# Binder substitutions against an HTH marR-type domain-containing protein

The target is an HTH marR-type domain-containing protein.

Target sequence: MVKHEQLQELTRIYGLVTQCYNQPLAELSLNLPQCQLLTYVAGEELSVAQAAQKLGFSATRTSNLVVDLCKRGYLSQRVATKDRRRRYLTLTVLGQKKLDLIQKKLPATLDATLQQLQRAGE

Starting binder sequence: SLLVKLFEFYKLAVEGKVKEARSVYKEIRELAEKRYKEKGAEEIYLYLNAFFFGGPVRKVVEELIKEAEQ

In silico complex, binder last:
Amino acid sequence: MVKHEQLQELTRIYGLVTQCYNQPLAELSLNLPQCQLLTYVAGEELSVAQAAQKLGFSATRTSNLVVDLCKRGYLSQRVATKDRRRRYLTLTVLGQKKLDLIQKKLPATLDATLQQLQRAGE
Amino acid sequence: SLLVKLFEFYKLAVEGKVKEARSVYKEIRELAEKRYKEKGAEEIYLYLNAFFFGGPVRKVVEELIKEAEQ
């Protein structure tokens, strides 16, 4: 069972982690939902419906993200070999490059967060 | 503090510094178990946030948690 104090701490950690992404995402003209979708697709084979479940979005909102990222050349859709009715999302070479750039910048933003926490007497 | 150690761990894991991340993980476990008086109290922080930092970080976190359960 998650205690009240744990929930408050998890909420604060979520905010700090999100903040670590703000500058890297802005530099690449991405928002956090787009980055999360790319990250999920990089890690496993997902349909649009499965991606929606992981993101906690409606199918419509997720489909719009997929269309946008496909237009940018970061995602592609493929038809499953065994079931031609199933489509799954794949990360393009360019999409992987954008994720790698974000990951490369994270140590610096994490370090900035650490310095902020240490100055605050954490 | 627990928060400082968590972000130290995230940075080390993102950088691929597994040996150092393992040392900080042990400190996080001690702090979390003392604060919440529960074995494995650190796991929710590590699992939840590993997914934000990508597959390589997630693998490191999963390995460390599995080792601690033994």
């Amino acid at each position: 069972m998650v205690k009240h104090e744990q929930l408050q701490e998890l909420t604060r950690i979520y905010g700090l982690v999100t903040q670590c992404y703000n500058q890297p995402l802005a530099e690449l003209s991405l928002n956090l939902p787009q980055c999360q979708l790319l990250t999920y697709v990089a890690g496993e084979e997902l349909s649009v419906a499965q991606a929606a479940q992981k993101l906690g979005f409606s199918a419509t909102r997720t489909s719009n993200l997929v269309v946008d990222l496909c237009k940018r050349g970061y995602l592609s859709q493929r038809v499953a070999t065994k079931d031609r009715r199933r489509r799954y999302l794949t990360l393009t070479v360019l999409g992987q490059k954008k994720l790698d750039l974000i990951q490369k910048k994270l140590p610096a933003t994490l370090d900035a967060t650490l310095q902020q926490l240490q100055r605050a007497g954490e | 503090s627990l928060l400082v150690k968590l972000f130290e761990f995230y940075k080390l894991a993102v950088e691929g510094k597994v040996k150092e991340a393992r040392s900080v993980y042990k400190e996080i476990r001690e702090l979390a178990e003392k604060r919440y008086k529960e074995k494995g109290a650190e796991e929710i922080y590590l699992y939840l946030n590993a997914f934000f930092f990508g597959g390589p970080v997630r693998k490191v976190v999963e390995e460390l948690i599995k080792e601690a359960e033994q």

Every structure and every effect on binding described here is computed rather than measured.

## Trial 1

Phe7, in the binder's first helix, lies against target Ile13, Leu16, Val17, Leu110, Thr113, Leu114 and Leu117. What follows from changing Phe7 to Tyr?

The substitution is predicted to impair binding severely relative to the starting design, which remains the baseline. No reliable bound arrangement emerges. Tyrosine adds only a hydroxyl, so the likely cost is burying that extra polar group in a snug, mostly hydrophobic pocket.

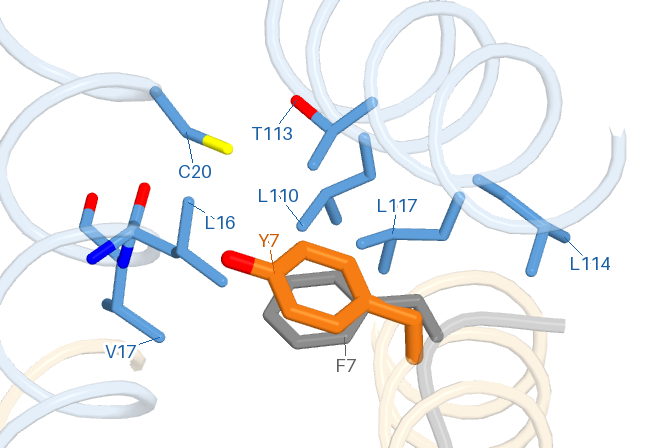
Phe7 to Tyr, with the old side chain gray, the new one orange and target residues, including Leu16, Val17 and Leu110, blue. These views use one predicted model apiece and draw its polar contacts as dashes; the discussion ignores those that don't recur across predictions.

## Trial 2

Binder Ser1, at the chain's tip, grazes target Glu122, and Phe7 fills its pocket. Lys11, in the first helix, touches target Leu110 and forms a salt bridge with Asp111. How do Ser1 to Gly, Phe7 to Ser and Lys11 to Tyr fare together?

They bring a large predicted loss, and the binder cannot be placed with confidence. Emptying the pocket and removing the charge pair could both contribute, though their effects are not separated.

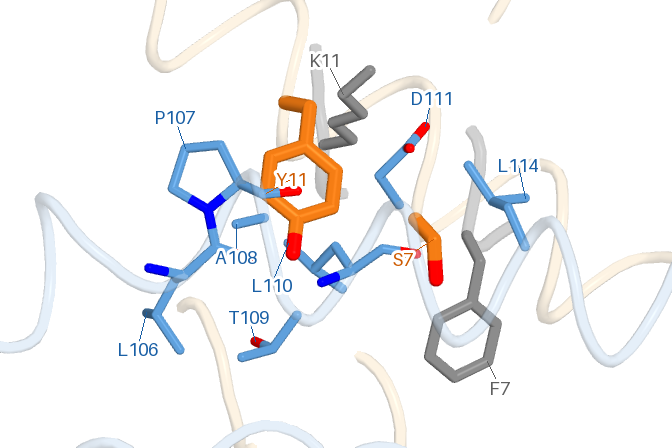
Phe7 to Ser and Lys11 to Tyr, overlaid on the baseline pose near target Leu110, Asp111 and Leu114.

## Trial 3

Leu3, in the binder's first helix, contacts target Arg12, Ile13, Leu16 and Leu117. Tyr36, in the second, touches target Gln6, hydrogen-bonds to Glu9 and has a backbone hydrogen bond with Lys3. What if Leu3 to Ile and Tyr36 to Arg accompany Ser1 to Asn, beside target Glu122?

The combination is predicted to be strongly deleterious. With no dependable model of the complex, the cause is uncertain. Isoleucine branches closer to the backbone and may fit poorly, while arginine cannot reproduce a ring's packing.

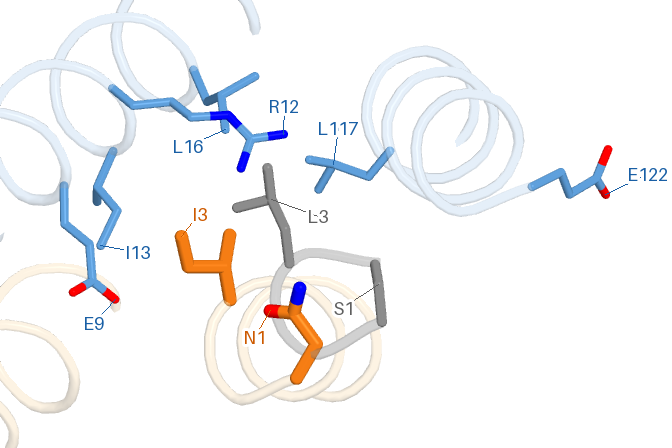
Leu3 to Ile and Ser1 to Asn, with target Arg12, Ile13, Leu117 and Glu122.

## Trial 4

Binder Leu3 sits against target Arg12, Ile13, Leu16 and Leu117, while Ile44, in the third helix, rests on target Leu10. What is the effect of Leu3 to His with Ile44 to Tyr?

The pair is predicted to impair binding, and its bound position is uncertain. Both substitutions put a more polar ring against aliphatic side chains, so either could be responsible.

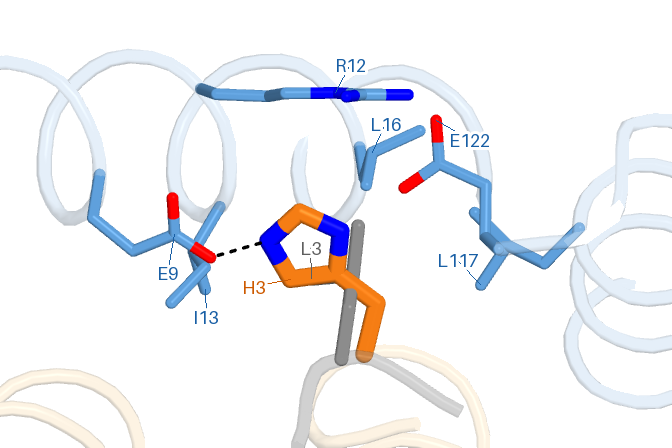
Leu3 to His, with target Arg12, Ile13, Leu16 and Leu117.

## Trial 5

Val4, in the binder's first helix, touches Glu122 at the end of the target chain. What does Val4 to Tyr do?

It gives a predicted gain and becomes the baseline. Tyr4 reaches target Leu114, which binder Glu8 stops touching, and binder Ser1 settles against target Glu122. The broad ring probably covers the hydrophobic leucine better than glutamate does.

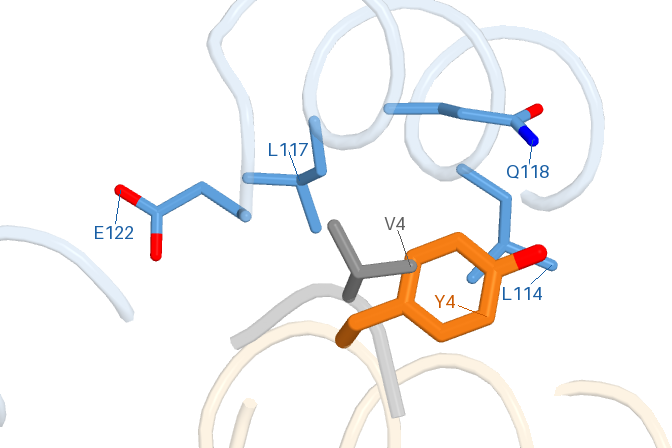
Val4 to Tyr, with target Leu114, Leu117, Gln118 and Glu122.

## Trial 6

Arg35, in the binder's second helix, forms a salt bridge with target Glu9. How does Arg35 to Val compare with the baseline?

The predicted loss is large, leaving no trustworthy placement for the binder. Valine cannot pair with glutamate and is less suited to a helix than arginine, and either shortcoming may matter.

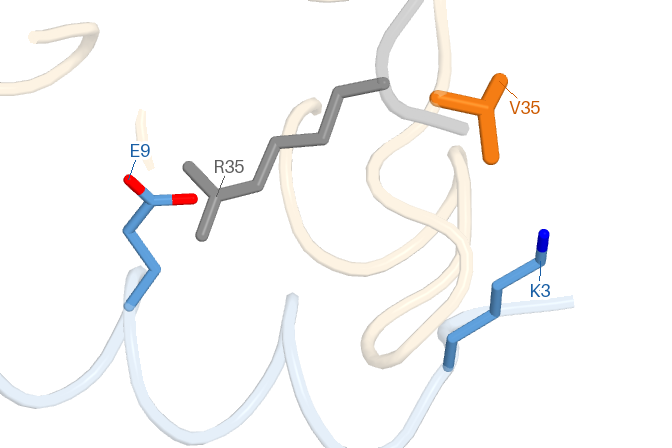
Arg35 to Val, overlaid on the baseline pose beside target Lys3 and Glu9.

## Trial 7

Binder Leu3 contacts the patch around target Ile13 and Leu16, and Tyr36 meets target Lys3, Gln6 and Glu9. Phe51, in the third helix, skims target Gln36 and Tyr40. What comes of Leu3 to His, Tyr36 to Phe and Phe51 to Trp?

Together they are predicted to be deleterious. His3 hydrogen-bonds to target Glu9 and Glu122 but leaves Leu16, while Trp51 leans on target Tyr40 and binder Arg35 gains a salt bridge with target Glu5. Binder positions 36 and 45 both lose their hydrogen bonds to target Glu9. The new polar contacts apparently fail to repay the losses, though no single substitution can be blamed.

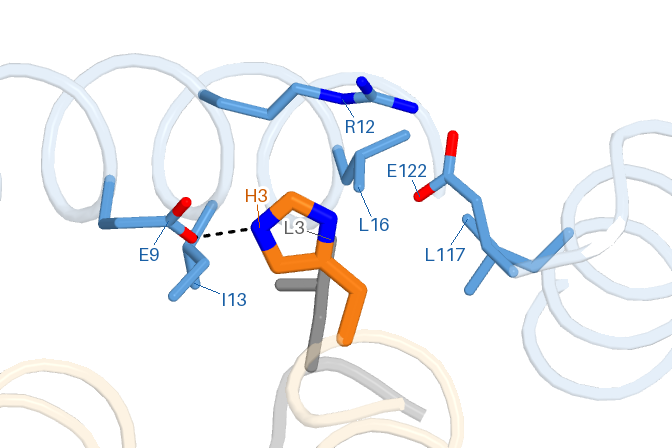
Leu3 to His, with target Glu9, Ile13, Leu16 and Glu122.

## Trial 8

Gly55, in the binder's fourth helix, makes only glancing contact with target Thr39. What happens with Gly55 to Arg?

The substitution is predicted to be neutral and is not kept. Arg55 merely brushes target Gly43, and binder Tyr45 loses its hydrogen bond to target Glu9. At this edge of the interface, arginine seems to find no useful partner.

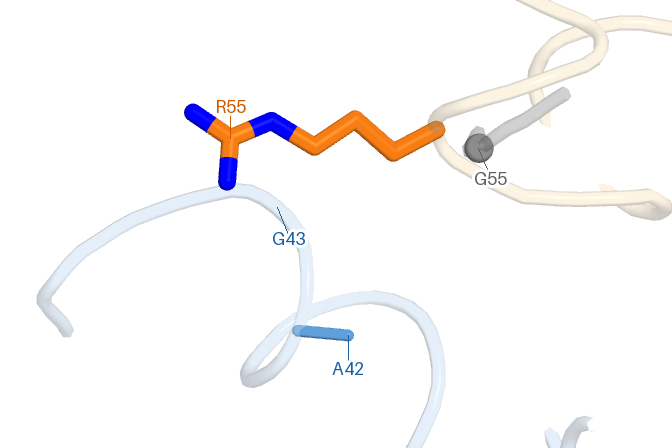
Gly55 to Arg near target Ala42 and Gly43, with the baseline binder overlaid on the variant's pose.

## Trial 9

Binder Tyr4 covers target Leu114. How does the design respond to Tyr4 to Lys?

Lysine is predicted to impair binding, so Tyr4 stays. Lys4 contacts target Glu122 instead, and binder Glu8 returns to target Leu114. This resembles the starting arrangement, suggesting that a ring on the leucine is worth more here than a positive charge near the target's tail.

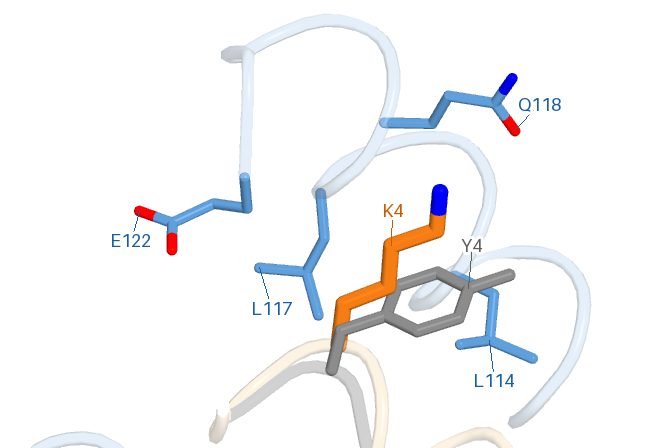
Tyr4 to Lys, with target Leu114, Gln118 and Glu122.

## Trial 10

Binder Ser1 touches target Glu122, Leu2 in the first helix grazes target Glu9, and Phe53 in the third lies on target Val17 and Tyr21. What results from Ser1 to His, Leu2 to Tyr and Phe53 to Tyr?

The result is a predicted loss. Tyr2 packs against target Glu9, but His1 makes little contact, Tyr53 leaves target Val17, and binder Phe7 loses target Leu110. Poorer hydrophobic packing may outweigh the contacts gained elsewhere, although the responsible substitution is unknown.

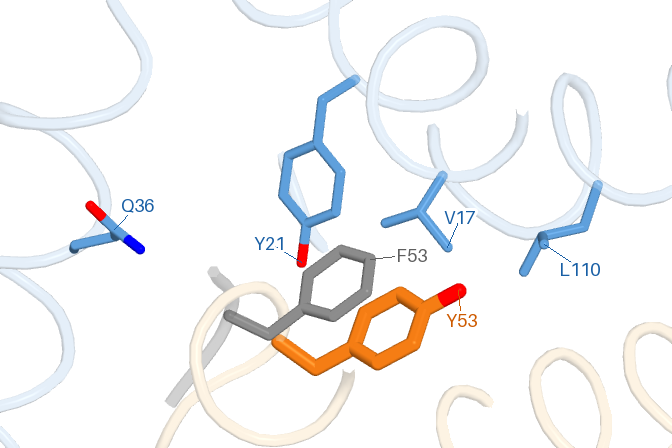
Phe53 to Tyr, with target Val17, Tyr21, Gln36 and Leu110.

## Trial 11

Binder Phe7 spans two target helices, touching Ile13, Leu16 and Val17 on one and Leu110, Thr113, Leu114 and Leu117 on the other. What does Phe7 to Leu do?

It is predicted to impair binding greatly. Leu7 retains only target Leu16, Leu114 and Leu117. Binder Tyr10 picks up target Val17, while binder Val14 loses target Leu110. Hydrophobicity alone appears insufficient, as the pocket probably needs the reach and flat shape of a phenyl ring.

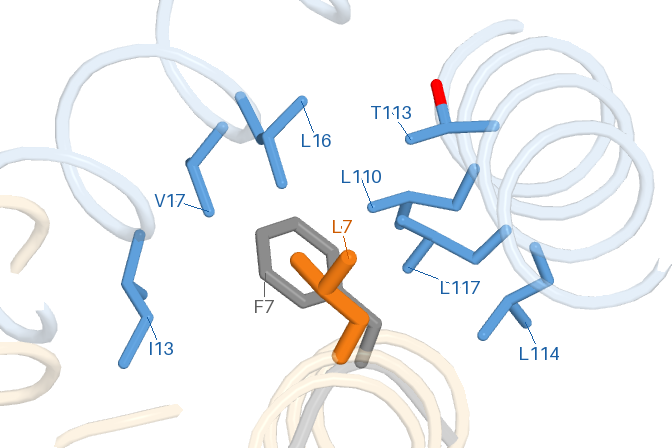
Phe7 to Leu, with target Ile13, Leu16, Val17, Leu110 and Leu114.

## Trial 12

In the binder's first helix, Leu3 meets the patch around target Ile13, and Val14 touches target Pro107 and Leu110. Arg58, in the fourth, rests on target Tyr40, near the like charge of target Lys54. How do Leu3 to Phe, Val14 to Ser and Arg58 to Ala fare?

A large predicted loss follows, with no convincing bound structure. Any relief of charge repulsion may be outweighed by crowding at position 3 or by lost packing at positions 14 and 58.

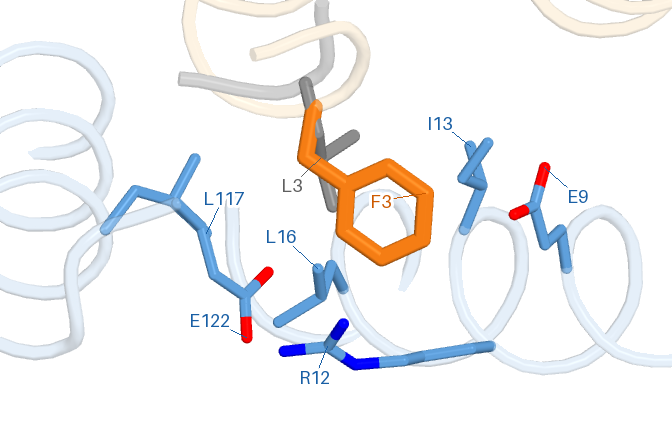
Leu3 to Phe, with target Arg12, Ile13, Leu16 and Leu117.

## Trial 13

Binder Tyr4 lies on target Leu114. In the third helix, Asn49 has no consistent target partner, and Phe51 skims target Gln36 and Tyr40. What is the effect of Tyr4 to Val, Asn49 to Phe and Phe51 to Glu?

The set is predicted to improve binding, and all three substitutions enter the baseline. Phe49 packs against target Ile13, Tyr14 and Val17, Glu51 hydrogen-bonds to target Tyr40, and Val4 now touches target Leu114, Gln118 and Glu122. Since valine trails tyrosine in trial 5, the gain plausibly comes from the added hydrophobic burial at 49, the hydrogen bond at 51, or both.

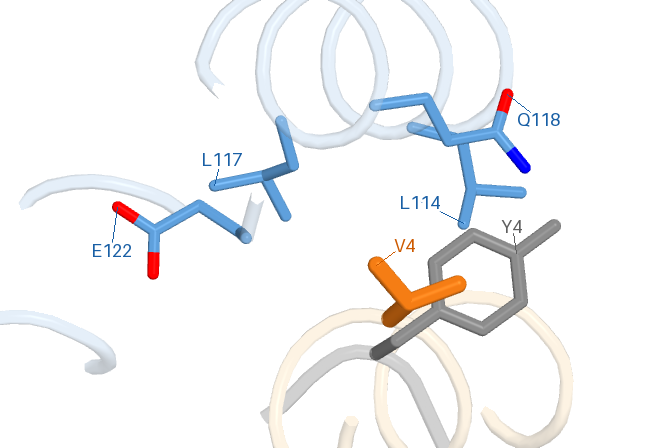
Tyr4 to Val, with target Leu114, Gln118 and Glu122.

## Trial 14

Binder Leu2 lightly touches target Glu9. Binder Phe53 contacts target Val17 and Tyr21 and makes a backbone hydrogen bond to Gln103. What follows from Leu2 to Asn with Phe53 to Ala?

This pair is predicted to be beneficial and is carried forward. Asn2 still only grazes target Glu9, and Ala53 keeps the backbone bond while giving up the ring's packing. Binder Tyr10 gains a hydrogen bond to target Tyr21, and binder Ala41 a backbone one to target Gln6. The contacts offer no clear explanation, though binder Phe49 may make a second ring on target Val17 redundant.

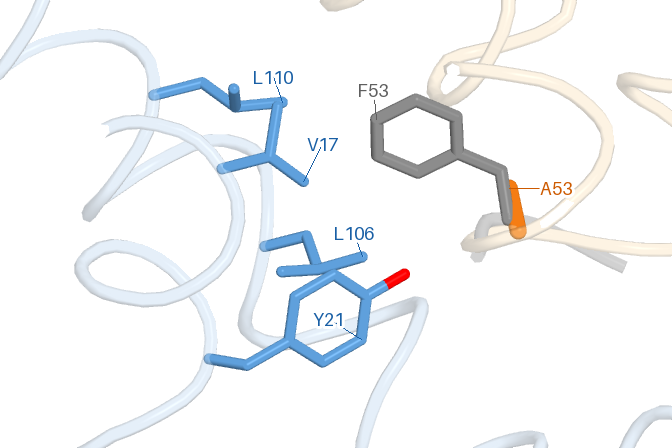
Phe53 to Ala, with target Val17, Tyr21, Leu106 and Leu110.

## Trial 15

Tyr10, in the binder's first helix, touches target Val17 and Leu110 and hydrogen-bonds to Tyr21. Binder Lys11 pairs with target Asp111 and lies along Leu110 and Leu114, while binder Phe49 covers target Ile13 and Val17. What do Tyr10 to Asp, Lys11 to Ile and Phe49 to Val do?

They are predicted to be highly deleterious, and the complex cannot be modelled reliably. Possible causes include a charge facing hydrophobic surface, the missing salt bridge and the smaller side chain at 49.

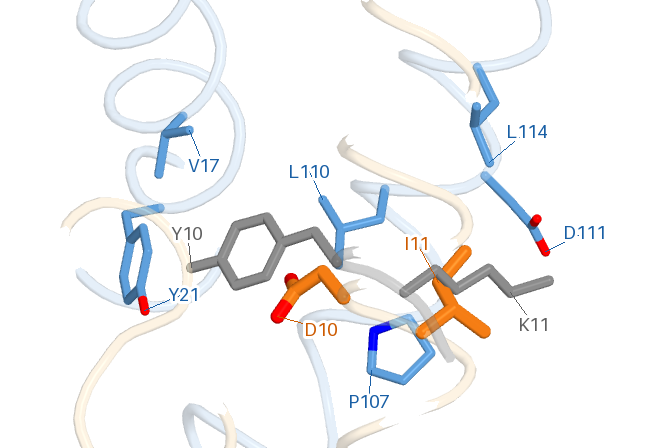
Lys11 to Ile and Tyr10 to Asp, overlaid on the baseline pose near target Val17, Tyr21, Leu110 and Asp111.

## Trial 16

Binder Tyr36 now rests on target Glu5 and Gln6 and hydrogen-bonds to Glu9. How does Tyr36 to Leu compare?

Predicted binding is essentially unchanged, and the baseline keeps tyrosine. Leu36 preserves both packing contacts without the hydrogen bond, and binder Val14 gains target Leu106. That bond therefore seems dispensable when the packing is maintained.

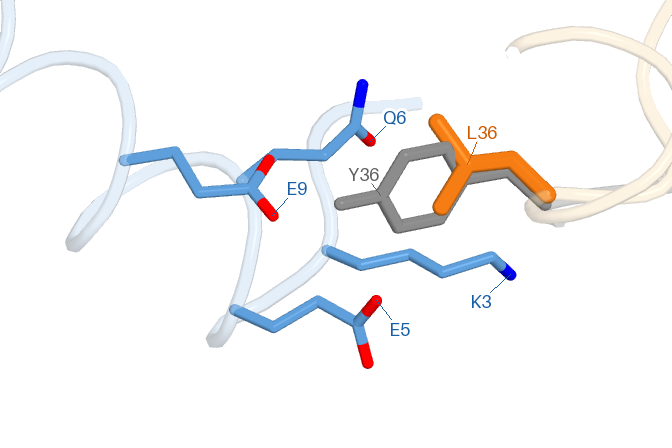
Tyr36 to Leu, with target Lys3, Glu5, Gln6 and Glu9.

## Trial 17

Binder Tyr10 lies against target Val17 and Leu110 and shares a hydrogen bond with Tyr21. What happens with Tyr10 to Phe?

Removing the hydroxyl is predicted to improve binding, and Phe10 joins the baseline. The ring keeps both hydrophobic contacts. Binder Val14 gains target Leu106 and binder Leu48 gains target Leu10, while binder Ala53 loses its backbone bond to target Gln103. The hydroxyl's hydrogen bond may not repay the cost of taking it out of water, or its removal may let the helices settle more closely.

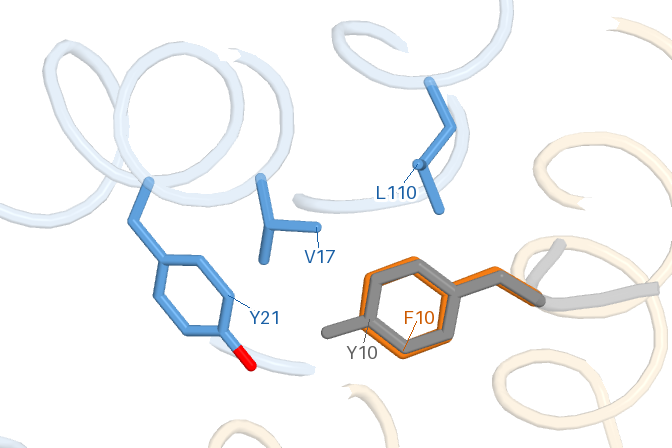
Tyr10 to Phe, with target Val17, Tyr21 and Leu110.

## Trial 18

Binder Phe7 still occupies the pocket that includes target Leu16, Val17, Leu110 and Leu114. What comes of Phe7 to Asp?

The substitution causes a large predicted loss, with no credible bound arrangement, and the baseline stands. Aspartate would probably leave much of the pocket empty while burying an unpaired charge.

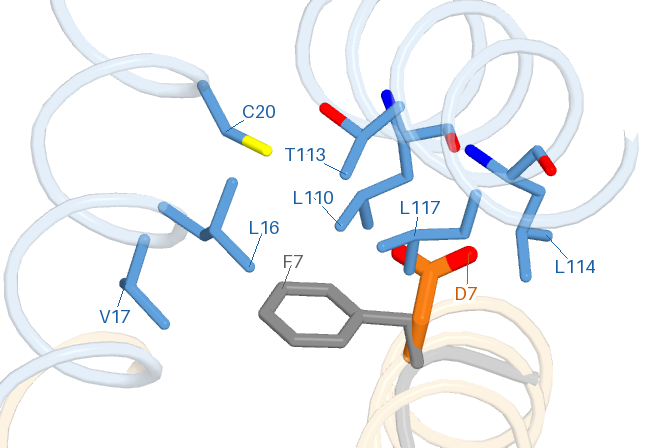
Phe7 to Asp, overlaid on the baseline pose among target Leu16, Val17, Leu110 and Leu114.

## The best design and what the target wants

The best design is that of trial 17, with a large predicted gain over the start. It carries Leu2 to Asn, Tyr10 to Phe, Asn49 to Phe, Phe51 to Glu and Phe53 to Ala, and its interface is modelled with confidence.

Final sequence: SNLVKLFEFFKLAVEGKVKEARSVYKEIRELAEKRYKEKGAEEIYLYLFAEFAGGPVRKVVEELIKEAEQ

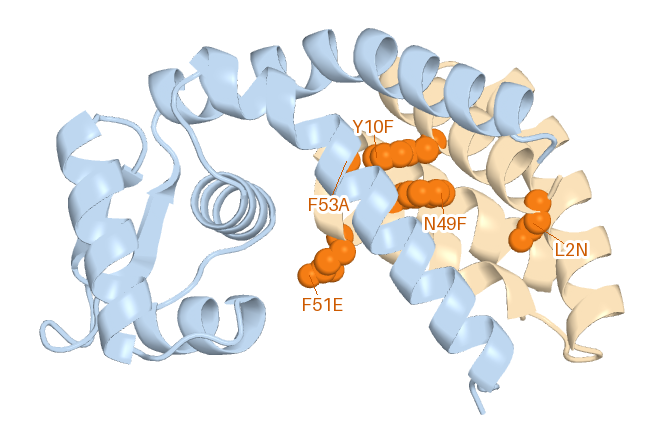
The whole final complex, with the target pale blue, the binder pale orange and side chains that differ from the start as orange spheres.

The predictions favor a hydrophobic binder face over target Ile13, Leu16, Val17, Leu110, Leu114 and Leu117. Binder Phe7 is its centre, and tyrosine, leucine and aspartate there each bring a large predicted loss. Phenylalanine is also preferred to tyrosine at position 10. Binder Leu3, Val14, Leu48, Phe49 and Phe52 extend the face, though none is tested alone. Position 4 favors tyrosine over valine or lysine in single comparisons, yet valine serves in the best design.

Around this core, the predictions favor keeping binder Arg35 paired with target Glu9. Binder Lys11 with target Asp111, and binder Glu51 with target Tyr40, have less direct support. Position 36 accepts leucine, position 55 accepts arginine, and position 53 can be small when Phe49 is present. The changes to avoid are those that put polar groups into the hydrophobic core, reshape the side chain at position 7 or remove the charged partners of the target's acidic residues.